# Designing a nanobody against a lysozyme inhibitor

The target is the membrane-bound inhibitor of C-type lysozyme from Aquamicrobium.

Target sequence: MHHLPLIAAAGLAACVVSAPAHAQQAQPHITLPLEASGEASMNTVTYTCGGETLSVSYVNADPNFLAILPVEGKSTVFASVIAASGARYAAGQYEWWSKGDDATLRDLTAGEDAKPVLECTSASE

Starting nanobody, numbered sequentially rather than by an antibody scheme: QLQLVESGGGLVQAGGSMRLSCAASRNIRNYHVGWHRQAPGKQRELVAKIFYSRTYYADSVKGRFTISRDNTKNTVYLQMNSLKVEDTAVYYCAAYRNGSSDYYWGQGTQVTVSS

Predicted starting complex, target first:
């Protein structure tokens, strides 16, 4: 006599498969509760980097200044940092620096003399 | 096109104060706006820059100069206090946006600090 195998095996397997399936189909998203101390803007600049296109979105929601671009195939949020010229943004070990039409993505762990990961130019309108 | 017109320069004694104005021909909300200066025989250098409420100052002017903007008047100001002879230069207003090669300059205004 025993009911042990029926309870543990059947119920858990069936329920686990059904419940997670719905959650796995939804695309996760996060809403950021940013409050700008004035007007806010978002604009997208298209760059060409070694023959490939790269779209960078600049978010200006004072005091929050962000650049959003893919790094290693993943959309990545960069936060503004101090810069004398152009505009600099950081995310982890990466720096995105926009100056005029030109922009670079650098890996800051690679040293000062390392070649940028990306060298980009925006299209003139 | 964006046009920039500087005003407020002139002659001032060392230790004095002066305010420069940079009037823009249209809305400058999304522009980085800066003051640059060029003394005789020297390279042009950035003095101060403003974007929204974020500011930058060169070390040589920190604590003496203050940059501000009034978006309702499309104008950026440079308040210069405790002026030194080495502040003598032509001061230029400049503006740019991220990802644009458009870099706009004014004609410049002379600031002369006498000892």
């Amino acid at each position: 006599m025993h009911h042990l195998p029926l309870i543990a095996a059947a119920g858990l397997a069936a329920c686990v498969v059904s419940a997670p399936a719905h959650a796995q189909q939804a695309q996760p998203h996060i809403t950021l509760p940013l409050e700008a101390s004035g007007e806010a803007s978002m604009n997208t600049v298209t760059y060409t980097c070694g023959g490939e296109t790269l779209s960078v979105s600049y978010v200006n929601a004072d005091p929050n200044f962000l650049a959003i671009l893919p790094v290693e195939g993943k959309s990545t949020v960069f936060a503004s940092v101090i810069a004398a010229s152009g505009a600099r943004y950081a995310a982890g070990q990466y720096e995105w620096w926009s100056k005029g039409d030109d922009a670079t993505l650098r890996d800051l762990t690679a040293g000062e003399d390392a070649k940028p990961v990306l060298e980009c130019t925006s299209a003139s309108e | 096109q964006l046009q920039l017109v500087e005003s407020g320069g002139g002659l001032v004694q060392a230790g004095g104060s002066m305010r420069l104005s940079c009037a823009a021909s249209r809305n400058i909300r999304n522009y980085h706006v800066g003051w640059h200066r060029q003394a005789p025989g020297k390279q042009r250098e950035l003095v101060a820059k403003i974007f929204y409420s974020r500011t930058y100052y060169a070390d040589s002017v920190k604590g003496r100069f203050t940059i501000s903007r009034d978006n309702t008047k499309n104008t950026v100001y440079l308040q210069m206090n405790s002026l030194k002879v080495e502040d003598t230069a032509v001061y230029y207003c400049a503006a740019y946006r991220n990802g644009s090669s458009d870099y706009y300059w004014g004609q410049g205004t002379q600031v002369t600090v006498s000892s």

All structures and binding effects described here are computed predictions, not measurements.

## Loop contacts across CDR3, CDR1 and CDR2

Binder Gly99, in CDR3, hydrogen-bonds through its backbone to target Ser98 and Ser122. Is Gly99 to Ser positive, negative or null for affinity?

Prediction: Negative, most likely. The mutant cannot be placed reliably on the target, so the cause is unclear. The starting nanobody remains the working design.

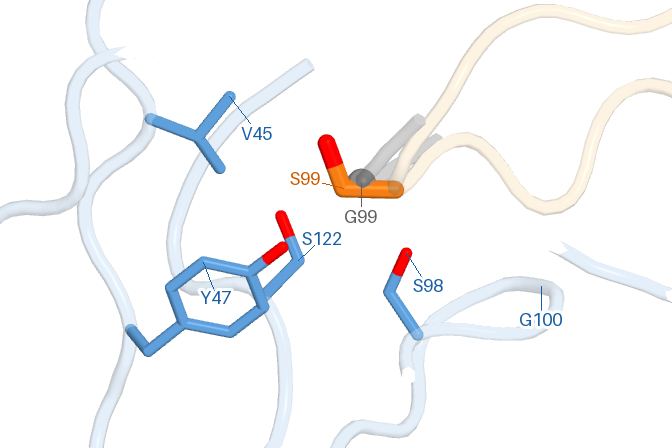
Gly99 to Ser near target Ser98 and Ser122, with the old residue gray, the new one orange and target residues blue. Only one of the repeated predictions is pictured each time, with dashes for its possible hydrogen bonds; a bond that most other predictions lack is treated as absent in the text.

Binder Asn30, in CDR1, hydrogen-bonds to target Ser41. A colleague thinks Asn30 to Gln, combined with Gly99 to Leu beside target Ser98 and Ser122, gives poorer binding. Is that so?

Prediction: Yes, weaker binding is expected, and both mutations are dropped. The modelled complex is uncertain, and their effects cannot be separated.

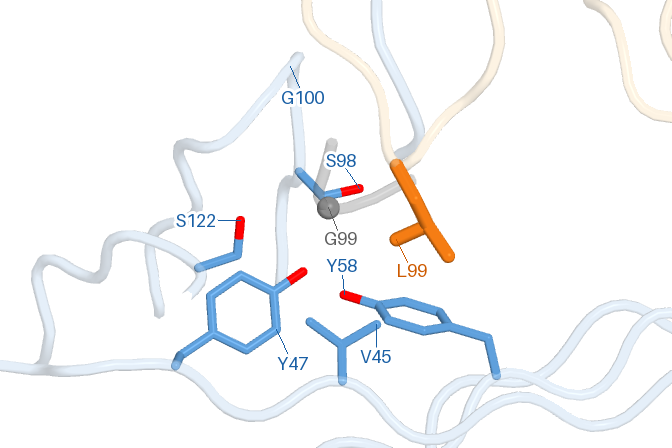
Gly99 to Leu near target Tyr58, Ser98 and Ser122.

The ring of binder Phe51, in CDR2, rests against target Asn60 and Phe65. Does Phe51 to Gln weaken binding?

Prediction: No, binding looks unaffected, and Phe51 stays. Glutamine's contacts are unresolved, but tolerance of a polar side chain suggests that the ring is not essential.

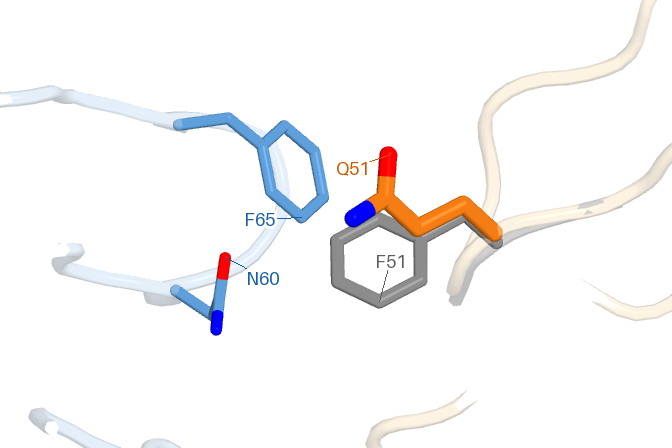
Phe51 to Gln, overlaid on the earlier pose, with target Asn60 and Phe65.

Binder Arg29, in CDR1, lies against target Glu39 and forms a salt bridge with it. What does Arg29 to Lys mean for target engagement?

Prediction: Probably no change, and arginine is retained. Lysine preserves the positive charge, although the structure is too uncertain to show whether the salt bridge survives.

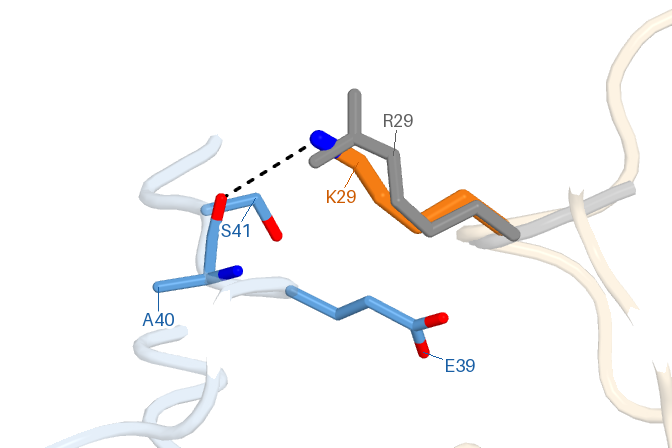
Arg29 to Lys beside target Glu39, Ala40 and Ser41.

Gly99 to Val adds a branched side chain where the binder's backbone meets target Ser98 and Ser122. Does it leave binding intact?

Prediction: No, it is expected to impair binding and is set aside. Valine restricts the backbone more than glycine, but no dependable structure shows whether that matters here.

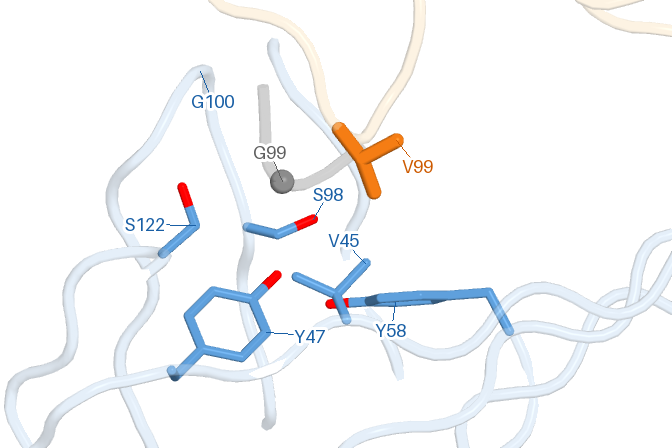
Gly99 to Val near target Val45, Ser98 and Ser122.

In the binder's CDR2, Phe51 touches target Asn60 and Phe65, while Tyr56 covers target Ile82 and Ala84. How would you rate Phe51 to Trp plus Tyr56 to Arg for affinity: positive, negative or null?

Prediction: Most likely negative, so neither is kept. The mutant's placement is unreliable. Extra bulk at 51 or a charge against nonpolar target residues could each be responsible.

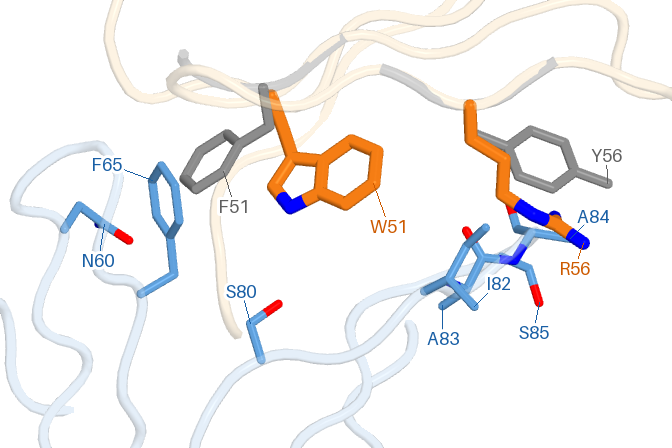
Phe51 to Trp and Tyr56 to Arg, overlaid on the earlier pose, with target Phe65, Ile82 and Ala84.

Gly99 to Tyr puts an aromatic ring on the binder residue that bonds to target Ser98 and Ser122. Is it true, as a colleague suspects, that this mutant binds more poorly?

Prediction: No, computed binding is comparable, and Gly99 stays. No trustworthy contacts explain why tyrosine fares better than serine or valine, but a simple lack of room does not fit.

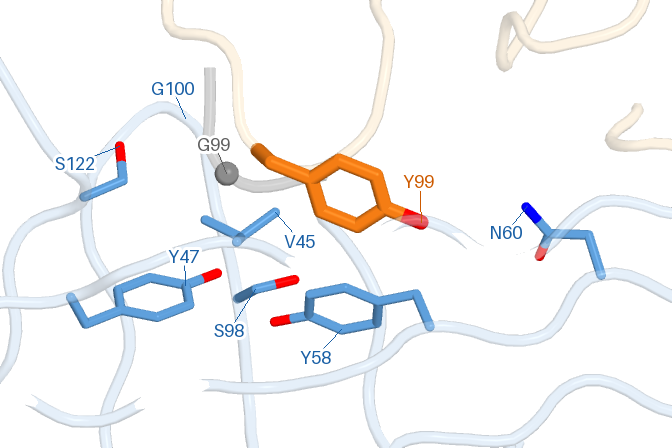
Gly99 to Tyr near target Tyr47, Tyr58 and Ser98.

## CDR2 around target Phe65

Phe51 to Leu replaces the binder's ring against target Asn60 and Phe65 with a smaller, still hydrophobic side chain. Does it weaken binding?

Prediction: No, it strengthens modelled binding, and Leu51 enters the working design. Leucine keeps the contact with target Phe65, and the nanobody shifts. Binder Arg29 leaves target Glu39, giving up the salt bridge, for target Asp62. Binder Asn27 now touches Glu39, and binder Asn30 trades its hydrogen bond to target Ser41 for the Glu39 backbone. The gain may come from this repositioning.

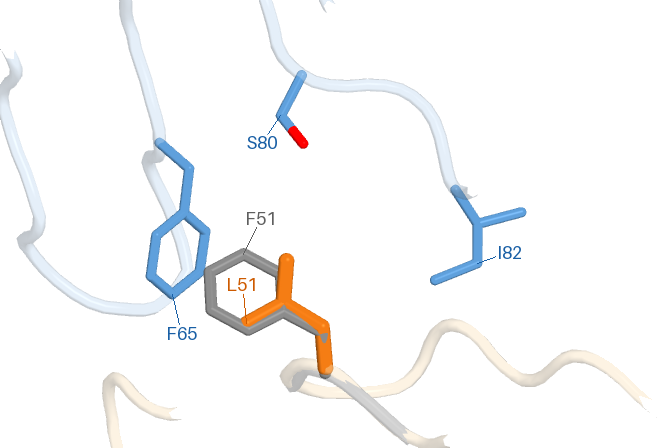
Phe51 to Leu, with the old binder overlaid on the new pose, near target Phe65, Ser80 and Ile82.

In this new arrangement, binder Tyr52 leans on target Pro63. What is the consequence of Tyr52 to Gly for target engagement?

Prediction: Probably stronger engagement, and Gly52 is carried forward. Glycine only grazes target Asp62 and Phe65, but binder Lys49 gains contact with target Ile82. Removing the ring may let CDR2 settle more comfortably.

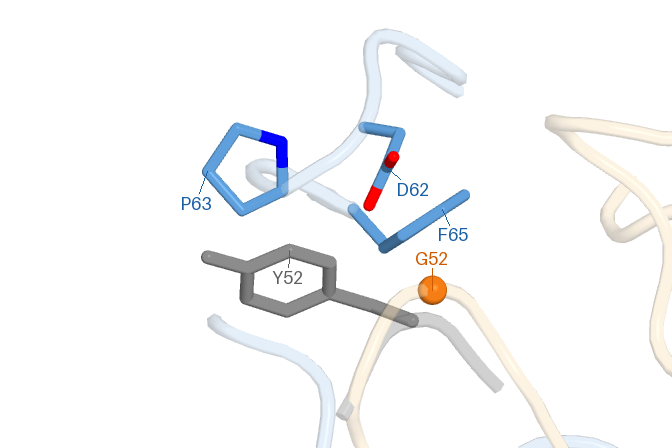
Tyr52 to Gly beside target Asp62, Pro63 and Phe65.

## CDR1 and CDR3 along the target's strands

Binder Asn30 now hydrogen-bonds to the backbone of target Glu39 and Asp62 and touches target Asn60 and Phe65. The backbone of binder Gly99 bonds to target Asn43. Does Asn30 to His with Gly99 to Tyr leave binding intact?

Prediction: Yes, essentially untouched, and neither is adopted. His30 bonds to the target backbone at Glu39 and Asn60, and Tyr99 lies against target Asn43 and Tyr58. Elsewhere, binder Asn98 gains contact with Tyr58 but loses its bond to Asn60, and binder Lys49 loses its bond to target Ala84. Gains and losses may cancel.

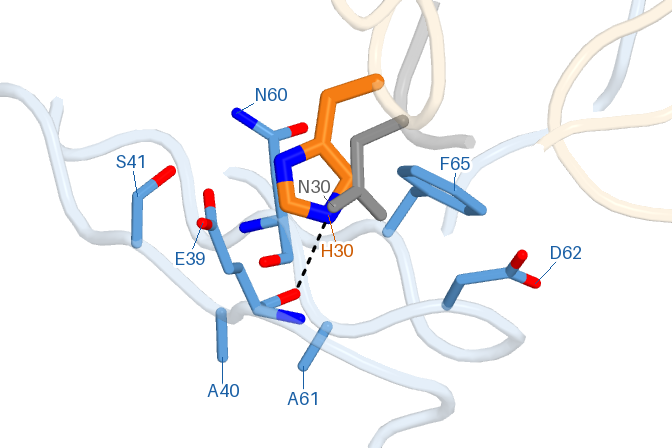
Asn30 to His among target Glu39, Asn60, Asp62 and Phe65.

## Around the target's Val81 to Gly86 loop

Binder Tyr96, in CDR3, sits against target Gly86 and hydrogen-bonds to its backbone. Would you rate Tyr96 to Lys as positive, negative or null for affinity?

Prediction: Strongly negative, most likely, so Tyr96 stays. No reliable complex emerges. Glycine leaves the target backbone exposed, which plausibly suits a flat ring with a hydroxyl much better than a flexible, charged chain.

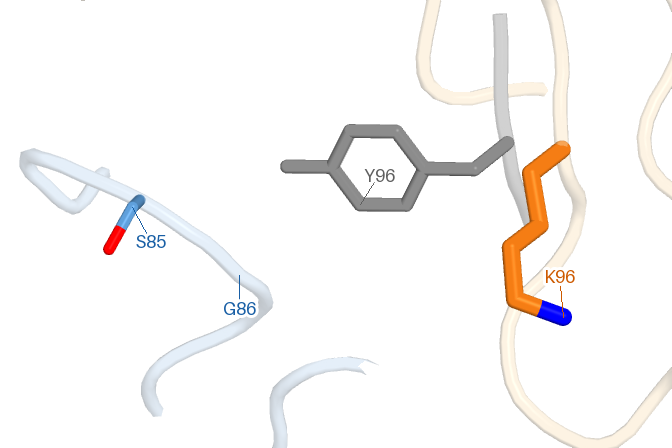
Tyr96 to Lys beside target Ser85 and Gly86.

Binder Leu51 touches target Phe65. A colleague expects Leu51 to Met to bind more poorly than the working design. Do you agree?

Prediction: Yes, modelled binding is weaker, and leucine is retained. Methionine still reaches Phe65, but binder Lys49 loses contact with target Ile82. Leucine's compact, branched shape may seat CDR2 in a way that hydrophobicity alone cannot.

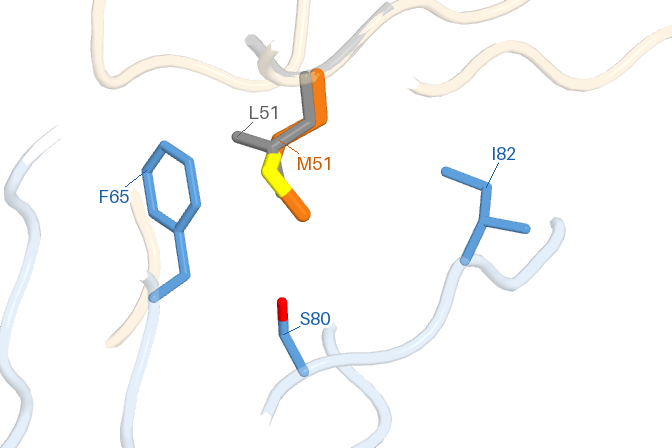
Leu51 to Met near target Phe65, Ser80 and Ile82.

Binder Lys49 and Arg54, in CDR2, both touch target Ile82. They also hydrogen-bond to the target backbone, Lys49 at Ala83 and Ala84, and Arg54 at Pro63 and Ser80. Does Lys49 to Leu with Arg54 to Gln weaken binding?

Prediction: Yes, by a large computed margin, and the pair is discarded. Both new side chains touch Ile82, as binder Tyr56 now does, but their hydrogen bonds are gone. Nonpolar contact apparently cannot replace those bonds, though this mutant does not show which mutation costs more.

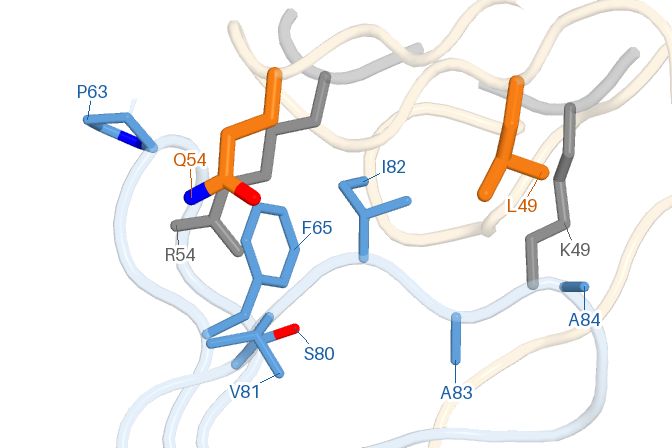
Lys49 to Leu and Arg54 to Gln near target Pro63, Ser80, Ile82 and Ala84.

Binder His32, in CDR1, only brushes target Ile82, Gly86 and Ala87, while binder Arg54 bonds to target Pro63 and Ser80. How does His32 to Gln with Arg54 to Gln affect target engagement?

Prediction: Engagement is probably stronger, and both join the working design. Gln32 hydrogen-bonds to the backbone of target Gly86. Gln54 bonds to the backbone of target Ser80 and Ile82 and to the Ser80 side chain. Binder Tyr56 gains contact with Ile82, and binder Asn30 leaves target Phe65 while reaching target Ser37 and Ala40.

Glutamine's amide can both donate and accept hydrogen bonds, which likely suits this exposed backbone, but neither mutation can take sole credit. Since Gln54 is accommodated here, losing Lys49 becomes the likelier cause of the previous mutant's decline.

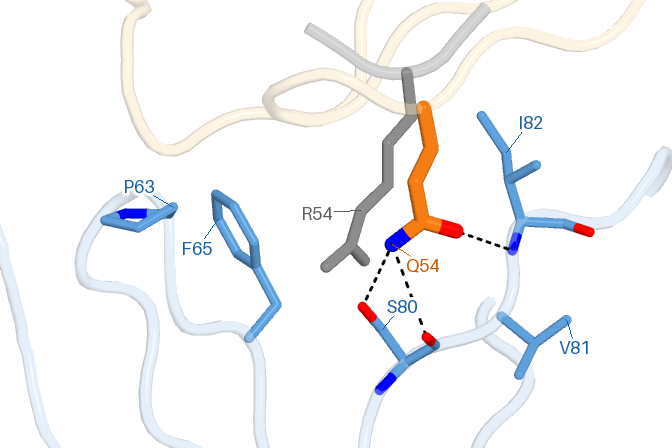
Arg54 to Gln beside target Pro63, Ser80 and Ile82.

## CDR3 and CDR1 near target Ala87

Binder Asn98 touches target Ala87 and Tyr89, hydrogen-bonding to Tyr89 and, through its own backbone, to target Asn60. Binder Gly99 now only skims target Val45 and Tyr58. Does Asn98 to Ile with Gly99 to Glu leave binding intact?

Prediction: No, binding is expected to suffer, and neither is kept. Ile98 contacts target Tyr58, Ala87 and Ser98, and Glu99 hydrogen-bonds to target Asn43 and Asn60. However, the Asn98 bonds disappear, as does the bond from binder Gln32 to target Gly86. These losses may outweigh the gains.

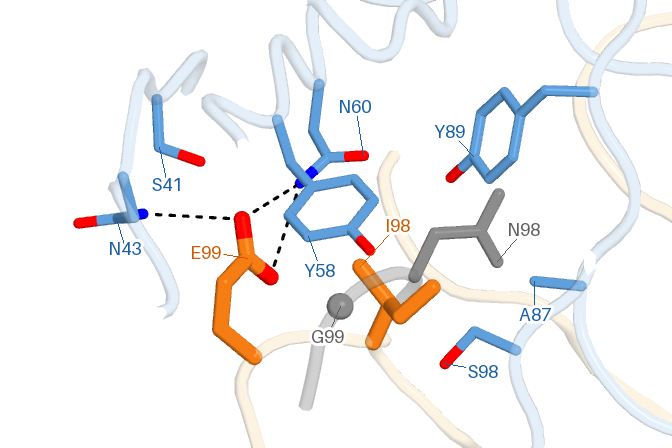
Asn98 to Ile and Gly99 to Glu among target Asn43, Tyr58, Asn60 and Tyr89.

Binder Gln32 hydrogen-bonds to the backbone of target Gly86. Is Gln32 to Tyr positive, negative or null for affinity?

Prediction: Negative, most likely, so Gln32 stays. Tyrosine rests on target Ala87 without bonding to Gly86, and binder Gln54 loses its bond to the backbone of target Ser80. The ring may disturb the polar fit along this loop.

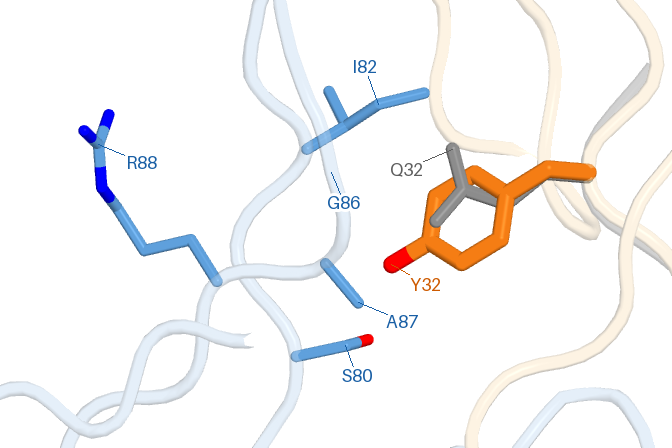
Gln32 to Tyr near target Ser80, Gly86 and Ala87.

## The whole interface

The best design carries His32 to Gln, Phe51 to Leu, Tyr52 to Gly and Arg54 to Gln. It is predicted to bind far better than the starting nanobody, with moderate confidence in its modelled interface.

Final sequence: QLQLVESGGGLVQAGGSMRLSCAASRNIRNYQVGWHRQAPGKQRELVAKILGSQTYYADSVKGRFTISRDNTKNTVYLQMNSLKVEDTAVYYCAAYRNGSSDYYWGQGTQVTVSS

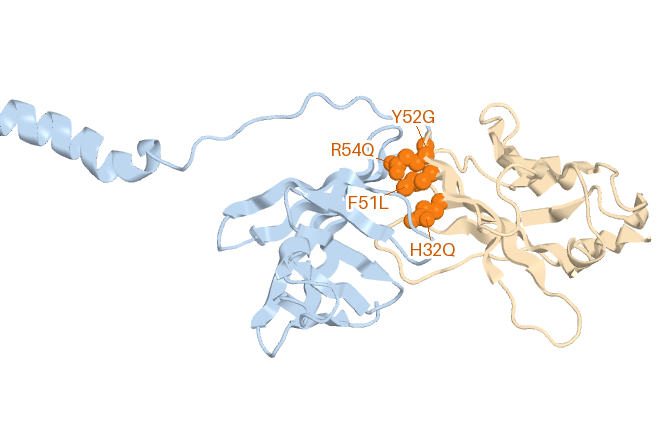
The final complex, with the target pale blue, the binder pale orange and side chains that differ from the start as orange spheres.

The predictions favor a binder that hydrogen-bonds to the target backbone from Ser80 to Gly86. That means tyrosine at binder position 96, probably lysine at 49, and glutamines at 32 and 54, whose gain appears as a pair. Binder Leu46 and Tyr56 add nonpolar contact along this stretch, though neither is tested alone.

Near target Phe65, the predictions favor less bulk: leucine over phenylalanine or methionine at binder position 51, and glycine over tyrosine at 52. Binder Asn30 and Asn98 supply further hydrogen bonds, and no tested replacement improves on Gly99.

The changes to avoid are lysine at binder position 96, tyrosine at 32, and serine or valine at 99. More broadly, the predictions disfavor giving up hydrogen bonds to the target's Ser80 to Gly86 backbone in exchange for nonpolar contact alone.